Mutations of a minibinder against a carboxymuconolactone decarboxylase-like domain-containing protein

Target sequence: MQTRMNYYQVHPTVYKQMMQLETFIKEQGLDPVLYELIKIRASQINGCAFCLDMHTRDLRKMGESEERIALLSVWRETPYYTEAEKAVLHLTEVVTQVAQHGVPQDVYDRVLQYFSEKEYMDIIMAINIINSWNRIAISTGMFPGCKG

Starting binder: MDPRYGFSSAREIRRMIEATQADVAEAEAYRRFYGPGNESINLALKKARARLARLQKAHVIREREERERGLQ

Co-folded model of the target and the binder:
């Protein structure tokens, strides 16, 4: 099984720009566990197997329980996430599918109960970054374990 | 200062403390209902308590800074 294109070999500057965004978001102090939850949820919605495999492994290495990893796709139906985490997961879903309904006011208001306006923008950028990675991976045919 | 809160006012941090206190109370209720052996509920409670502790620490620092600027 091969990728459609090895974008890193074809255009390594793309990777460089994406890594600058990763550095930016890390410098904002976003909770690393919360970031992995965002990345996994967006990857589930977009169907990005490469990103999903990577970030579920990363979350597991952080010591998260198997239930918090395995049940993330149905987070609403579990007591396994904090209300702050649930607010962000809901935002992740609506922003990933932003063309369907925008970002409803109640979703925005819920996040502001737990996070500042500055943190809201950090979360938006985190969602944008993983969606961009998902699009790169899917459009170039990346799969778990591929070299590029 | 925890970089997560480096741009938050003391008032913003206090709001987040209040919301997180409610979150901790809800998680404690789940733990009472499901018992102390559920790893996933215990982890969720641990994370809510850790967030509360971080916010409380940031609030003390930010409140002092704002008071010192107001005295100048």
């Amino acid at each position: 099984m091969q990728t459609r294109m090895n974008y890193y070999q074809v255009h390594p500057t793309v990777y460089k720009q994406m890594m600058q965004l990763e550095t930016f978001i890390k410098e904002q102090g976003l909770d690393p566990v919360l970031y992995e939850l965002i990345k996994i949820r967006a990857s589930q919605i977009n169907g990005c197997a490469f990103c999903l495999d990577m970030h579920t492994r990363d979350l597991r290495k952080m010591g998260e329980s198997e239930e918090r990893i395995a049940l993330l796709s149905v987070w609403r139906e579990t007591p396994y996430y904090t209300e702050a985490e649930k607010a962000v997961l809901h935002l992740t879903e609506v922003v990933t599918q932003v063309a369907q309904h925008g970002v409803p006011q109640d979703v925005y208001d819920r996040v502001l109960q737990y996070f500042s306006e500055k943190e809201y923008m950090d979360i938006i950028m985190a969602i944008n970054i993983i969606n961009s990675w998902n699009r790169i991976a899917i459009s170039t045919g990346m799969f778990p374990g591929c070299k590029g | 200062m925890d970089p997560r809160y480096g741009f938050s006012s003391a008032r913003e941090i206090r709001r987040m403390i209040e919301a997180t206190q409610a979150d901790v109370a809800e998680a404690e209720a789940y733990r009472r209902f499901y018992g102390p052996g559920n790893e996933s509920i215990n982890l969720a409670l641990k994370k809510a308590r850790a967030r509360l502790a971080r916010l409380q620490k940031a609030h003390v620092i930010r409140e002092r800074e704002e008071r010192e600027r107001g005295l100048q």

All structures and outcomes below were computed from models of the binding interface, not measured.

Trial 1. With lysine in place of Arg4, in the binder's N-terminal loop, predicted affinity fell. The arginine had rested against target Gly29, whereas the variant could not be placed reliably on the target. Lysine keeps the charge, so the reach or flat guanidinium group of arginine may have mattered. The starting design remained the parent.

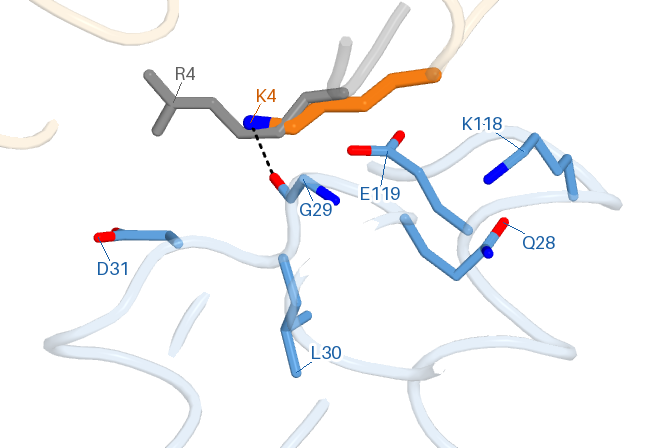
Lysine in place of Arg4 near target Gly29, Lys118 and Glu119, with the old side chain gray, the new one orange and target residues blue. The close-ups each come from a single predicted structure, whose polar contacts are dashed; the description keeps to bonds found in a majority of the models.

Trial 2. Glutamine in place of Ala19, on the binder's first helix, came out far behind in the prediction. The alanine had packed against target Gln113 and Tyr114, and the variant had no dependable binding mode. A methyl group probably fitted where a longer, polar side chain could not. The mutation was dropped.

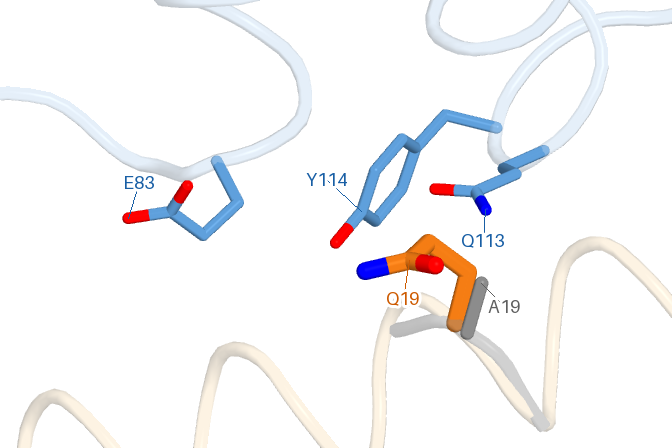
Glutamine in place of Ala19, laid onto the parent's pose, with target Glu83, Gln113 and Tyr114.

Trial 3. Asparagine in place of Tyr30, further along the first helix, was computed to be strongly favorable. The tyrosine had lain against Pro79 in a target loop, which the smaller asparagine only grazed. Reduced contact did not explain the gain. This variant became the parent.

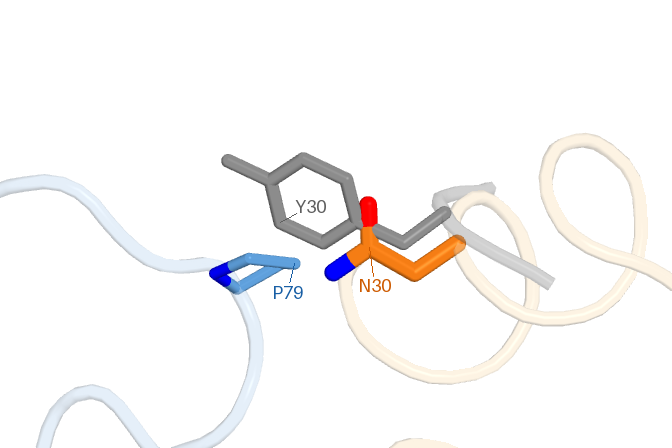
Asparagine in place of Tyr30, beside target Pro79.

Trial 4. Methionine in place of Tyr34, also on the first helix, underperformed badly in silico. Tyr34 had likewise packed on target Pro79, and without it the position of the binder was uncertain. Aromatic rings stack well on proline, and a flexible methionine was probably a poor substitute. Tyr34 stayed.

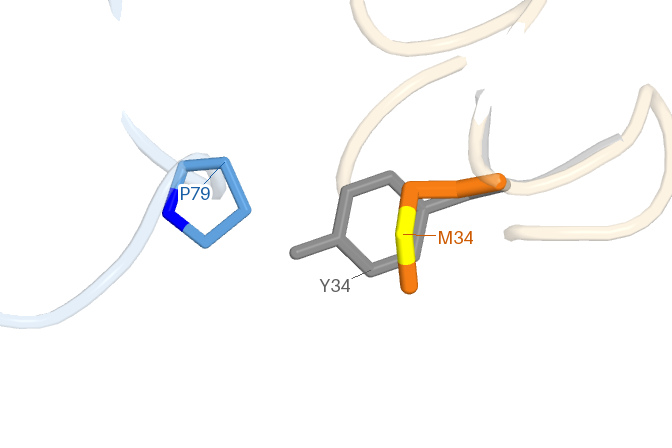
Methionine in place of Tyr34, laid onto the parent's pose, beside target Pro79.

Trial 5. Methionine in place of Ala44, on the binder's second helix, came out behind in the prediction. Alanine had made only glancing contact with target Pro79, Tyr80 and Thr82, while methionine packed against these and Tyr81. Elsewhere, binder Ala19 lost its contact with target Gln113, suggesting that the added bulk nudged the binder out of its seat. The parent was kept.

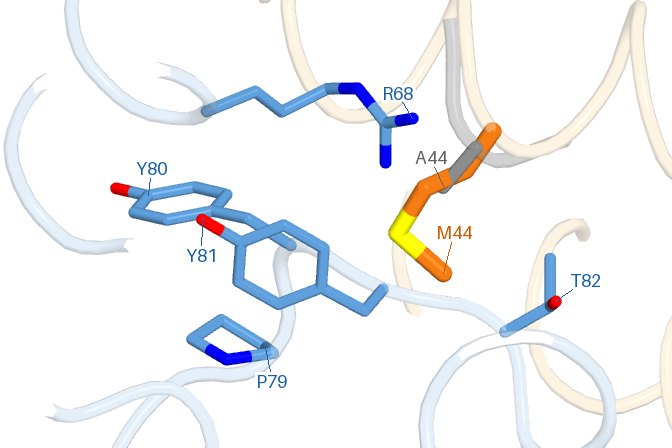
Methionine in place of Ala44, with target Arg68 and Pro79 through Thr82.

Trial 6. With aspartate in place of Met16, on the first helix, predicted affinity fell sharply. Methionine had covered target Tyr114, Phe115 and Ser116, and the variant gave no trustworthy complex. A short, charged side chain would be costly to bury against this largely aromatic patch, which may account for the loss. Met16 was retained.

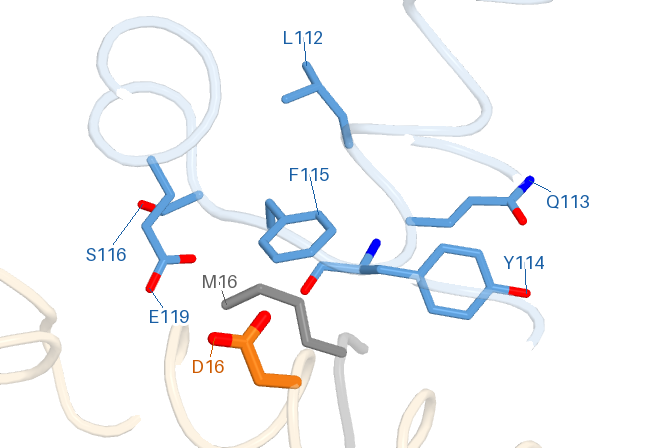
Aspartate in place of Met16, with target Leu112 through Ser116 and Glu119.

Trial 7. Arginine in place of Glu39, on the second helix, outperformed the parent in silico. The glutamate had simply packed on target Ser65. Arginine preserved that contact and added a hydrogen bond to the backbone of target Gly63. Reversing the charge may also have helped near the target's acidic Glu64 and Glu67. The mutation was carried forward.

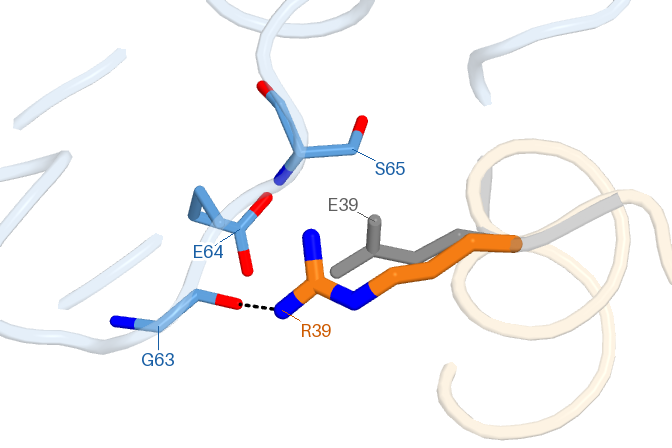
Arginine in place of Glu39, with target Gly63, Glu64 and Ser65.

Trial 8. Serine in place of Ala44 left predicted affinity essentially unchanged. Where alanine had only brushed the target, the hydroxyl formed hydrogen bonds to target Arg68 and the Tyr80 backbone, while binder Tyr5 lost its packing on target Glu119. The new bonds may only have repaid that loss and the cost of taking a hydroxyl out of water. Taken with the methionine result, this suggested that the site suited small residues. Alanine stayed.

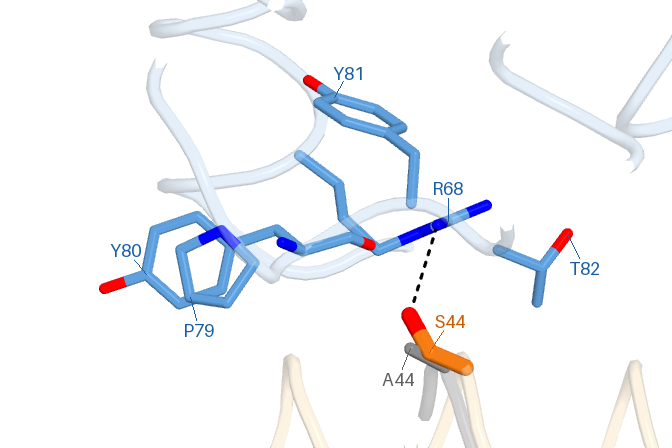
Serine in place of Ala44, with target Arg68 and Pro79 through Thr82.

Trial 9. Tyrosine in place of Met16 was computed to be strongly unfavorable. It packed on target Tyr114, Phe115 and Ser116 just as methionine had, so the contacts alone offered no explanation. Since both aspartate and tyrosine fared poorly, the site may need a side chain that is flexible as well as nonpolar. The parent stood.

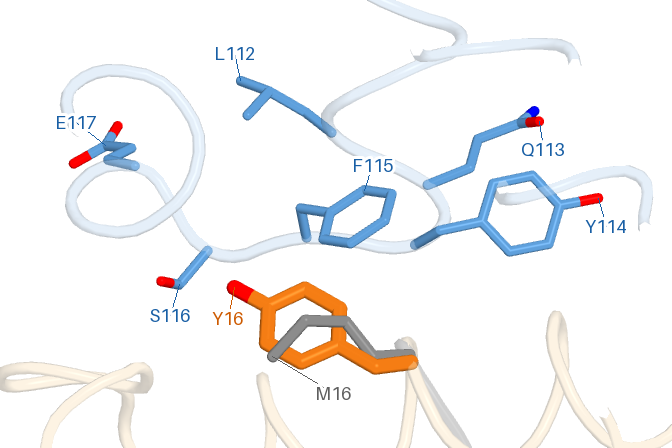
Tyrosine in place of Met16, with target Leu112 through Glu117.

Trial 10. Serine in place of Ala48, on the second helix, came out level in the prediction. Both residues only skimmed target Thr82, and the hydroxyl found no partner on the target. The position appeared peripheral, and the mutation was not adopted.

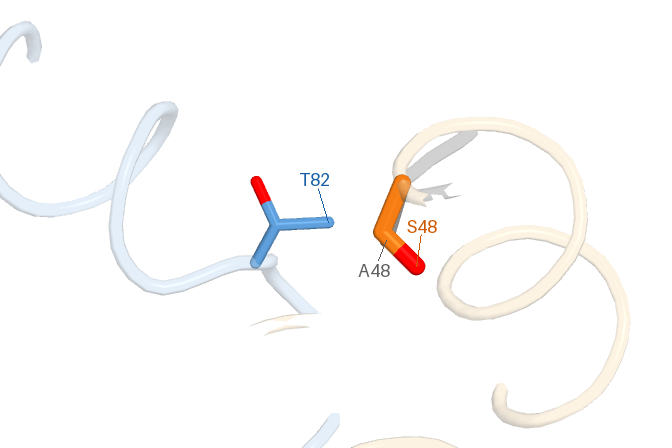
Serine in place of Ala48, beside target Thr82.

Trial 11. With isoleucine in place of Arg51, on the second helix, predicted affinity fell steeply. Arginine had hydrogen-bonded to the backbone of target Tyr114, packed on Tyr114 and Phe115, and formed a salt bridge with Glu119. The variant yielded no reliable pose, probably because a short, branched hydrocarbon could supply neither the reach nor the polar bonds. Arg51 was kept.

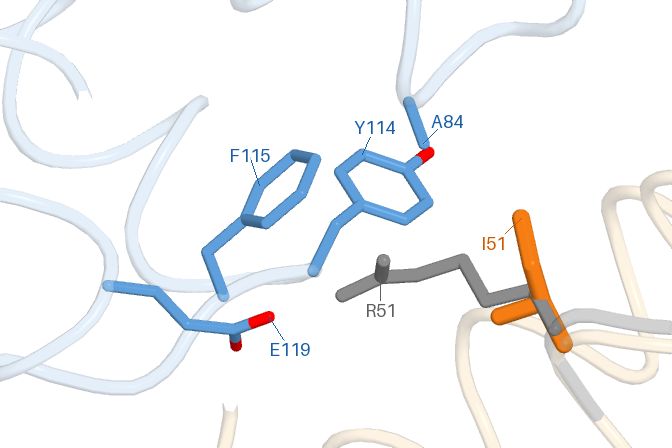
Isoleucine in place of Arg51, laid onto the parent's pose, with target Ala84, Tyr114, Phe115 and Glu119.

Trial 12. Methionine in place of Ser40, on the second helix, underperformed by a wide margin in silico. Serine had hydrogen-bonded to target Ser65 and Glu67 while resting on Tyr80, but methionine merely packed against them. Binder Arg39 also lost its contacts with target Gly63 and Ser65, and binder Arg4 lost its bond to the backbone of target Gly29. The larger side chain seemed both to remove polar bonds and to disturb the wider fit. It was discarded.

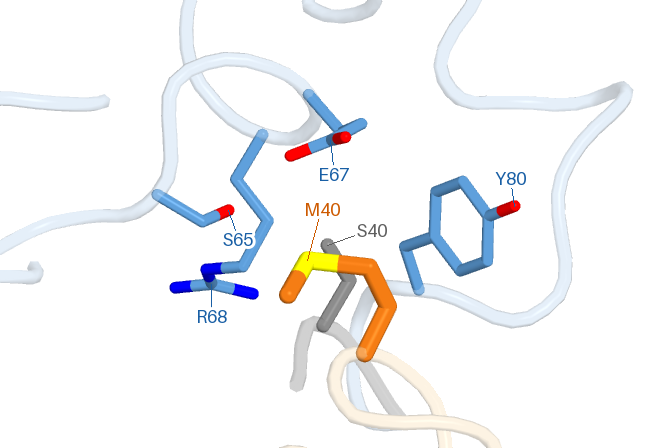
Methionine in place of Ser40, with target Ser65, Glu67, Arg68 and Tyr80.

Trial 13. With tyrosine in place of Lys47, on the second helix, predicted affinity rose. Lysine had formed a salt bridge with target Glu64 but lay against the similarly charged Arg68. Tyrosine hydrogen-bonded to Glu64 and packed on target Val33 and Arg68, and binder Ser40 gained contact with Arg68 too. The neutral ring probably relieved repulsion while still giving the glutamate a partner. This design became the parent.

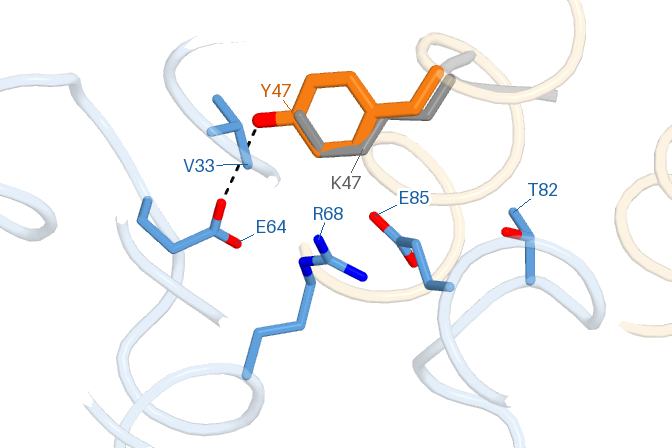
Tyrosine in place of Lys47, with target Val33, Glu64, Arg68, Thr82 and Glu85.

Trial 14. Asparagine in place of Leu43, on the second helix, was computed to be about neutral. Leucine's packing on target Glu64, Ser65 and Arg68 gave way to a hydrogen bond with Glu64. On this polar surface the two kinds of contact seemed to be worth about the same. Leucine stayed.

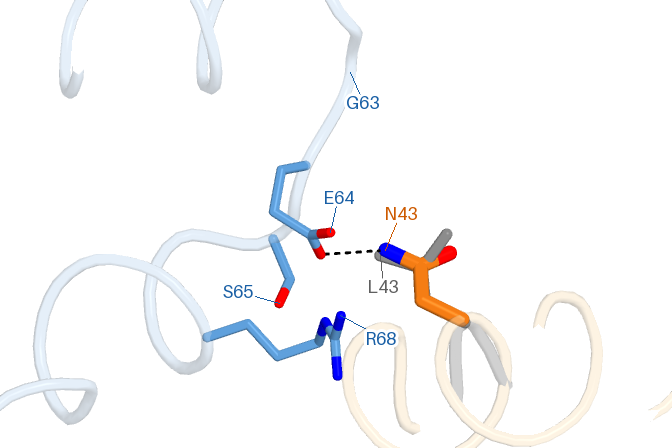
Asparagine in place of Leu43, with target Gly63, Glu64, Ser65 and Arg68.

Trial 15. Tyrosine in place of Asn30, restoring the starting residue, performed on a par with the parent in silico. The ring again packed on target Pro79, which asparagine had hardly reached. The large advantage of asparagine in trial 3 therefore did not recur with Arg39 and Tyr47 in the binder. It may have depended on the rest of the sequence or reflected variability in the prediction. Asn30 was retained.

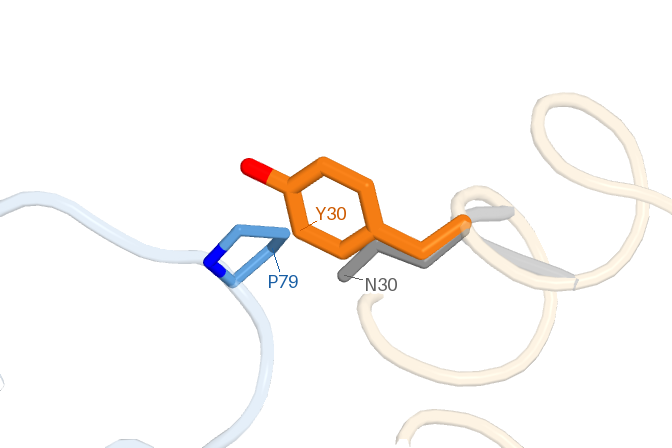
Tyrosine in place of Asn30, beside target Pro79.

Trial 16. Tyrosine in place of Asp23, on the first helix, came out far behind in the prediction. Aspartate had packed on target Thr82 and Glu83 and hydrogen-bonded to the backbone of Glu83 and Ala84. The variant bound in a different modelled pose, with the tyrosine against target Met62. A small carboxylate suits the exposed backbone amides at the start of a helix, as here, and the bulky ring probably could not take over that anchoring role. The parent was unchanged.

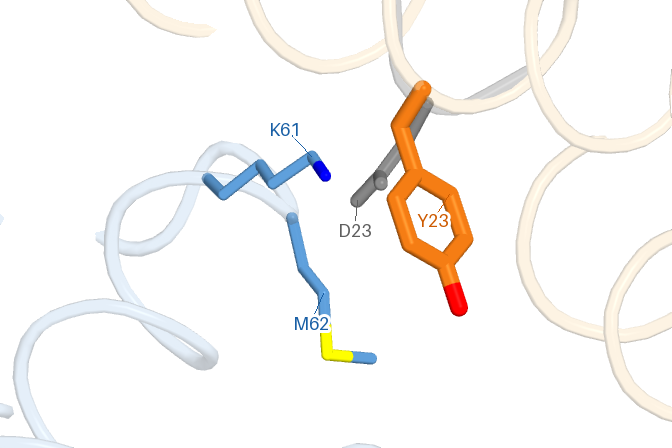
Tyrosine in place of Asp23, with the old binder laid onto the new pose, near target Lys61 and Met62.

Trial 17. Arginine in place of Tyr47 was computed to be unfavorable. It kept the packing on target Val33 and made salt bridges with target Asp31 and Glu85. However, it gave up tyrosine's bond to Glu64 and put a positive charge back beside target Arg68, with which binder Ser40 lost contact. Lysine and arginine had both trailed tyrosine despite their salt bridges, suggesting that a neutral ring was a better neighbor for Arg68. Tyr47 stayed.

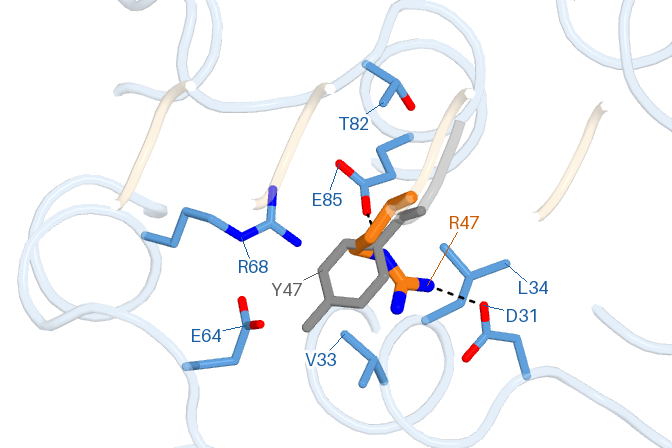
Arginine in place of Tyr47, with target Asp31, Val33, Glu64, Arg68 and Glu85.

Trial 18. With leucine in place of Asn30, predicted affinity held about steady. Leucine packed on target Pro79, which asparagine had only grazed. Meanwhile binder Arg15 lost its hydrogen bond to the backbone of target Leu112, and binder Leu43 lost contact with target Arg68. As with tyrosine, more packing from this position brought no net benefit, and the parent was kept.

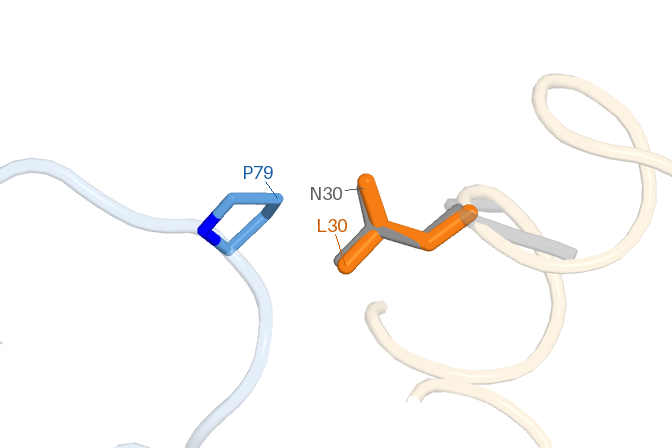
Leucine in place of Asn30, beside target Pro79.

The best design was that of trial 13, with asparagine in place of Tyr30, arginine in place of Glu39 and tyrosine in place of Lys47. It came out far ahead of the starting binder in the prediction, and its interface was modelled with confidence.

Final binder: MDPRYGFSSAREIRRMIEATQADVAEAEANRRFYGPGNRSINLALKYARARLARLQKAHVIREREERERGLQ

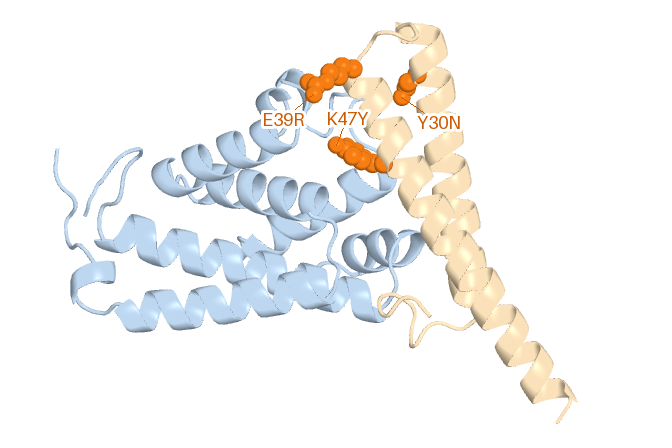
The whole final complex, with the target pale blue, the binder pale orange and the side chains that differ from the start shown as orange spheres.

Against the target's Gln113 to Glu119 stretch, the predictions favored a flexible nonpolar methionine at binder position 16, a small alanine at 19, and an arginine at 51 that reached both the Tyr114 backbone and Glu119. Arginine was also preferred to lysine at binder position 4, by target Gly29. Along the target's Pro79 to Ala84 stretch, they favored an aromatic ring at binder position 34, a backbone-binding aspartate at 23 and a small residue at 44. Around target Gly63 to Arg68, they favored arginine at binder position 39, a small hydrogen-bonding serine at 40 and a neutral tyrosine at 47. Binder positions 43 and 48 tolerated the substitutions tried, as did position 30 in the later parent.

The predictions argued against added bulk at binder positions 19, 23, 40 and 44, an acid or aromatic ring at 16, loss of the ring at 34 or the arginine at 51, and a positive charge at 47 beside target Arg68. Extra packing or salt bridges did not raise predicted affinity when contacts elsewhere were lost in exchange.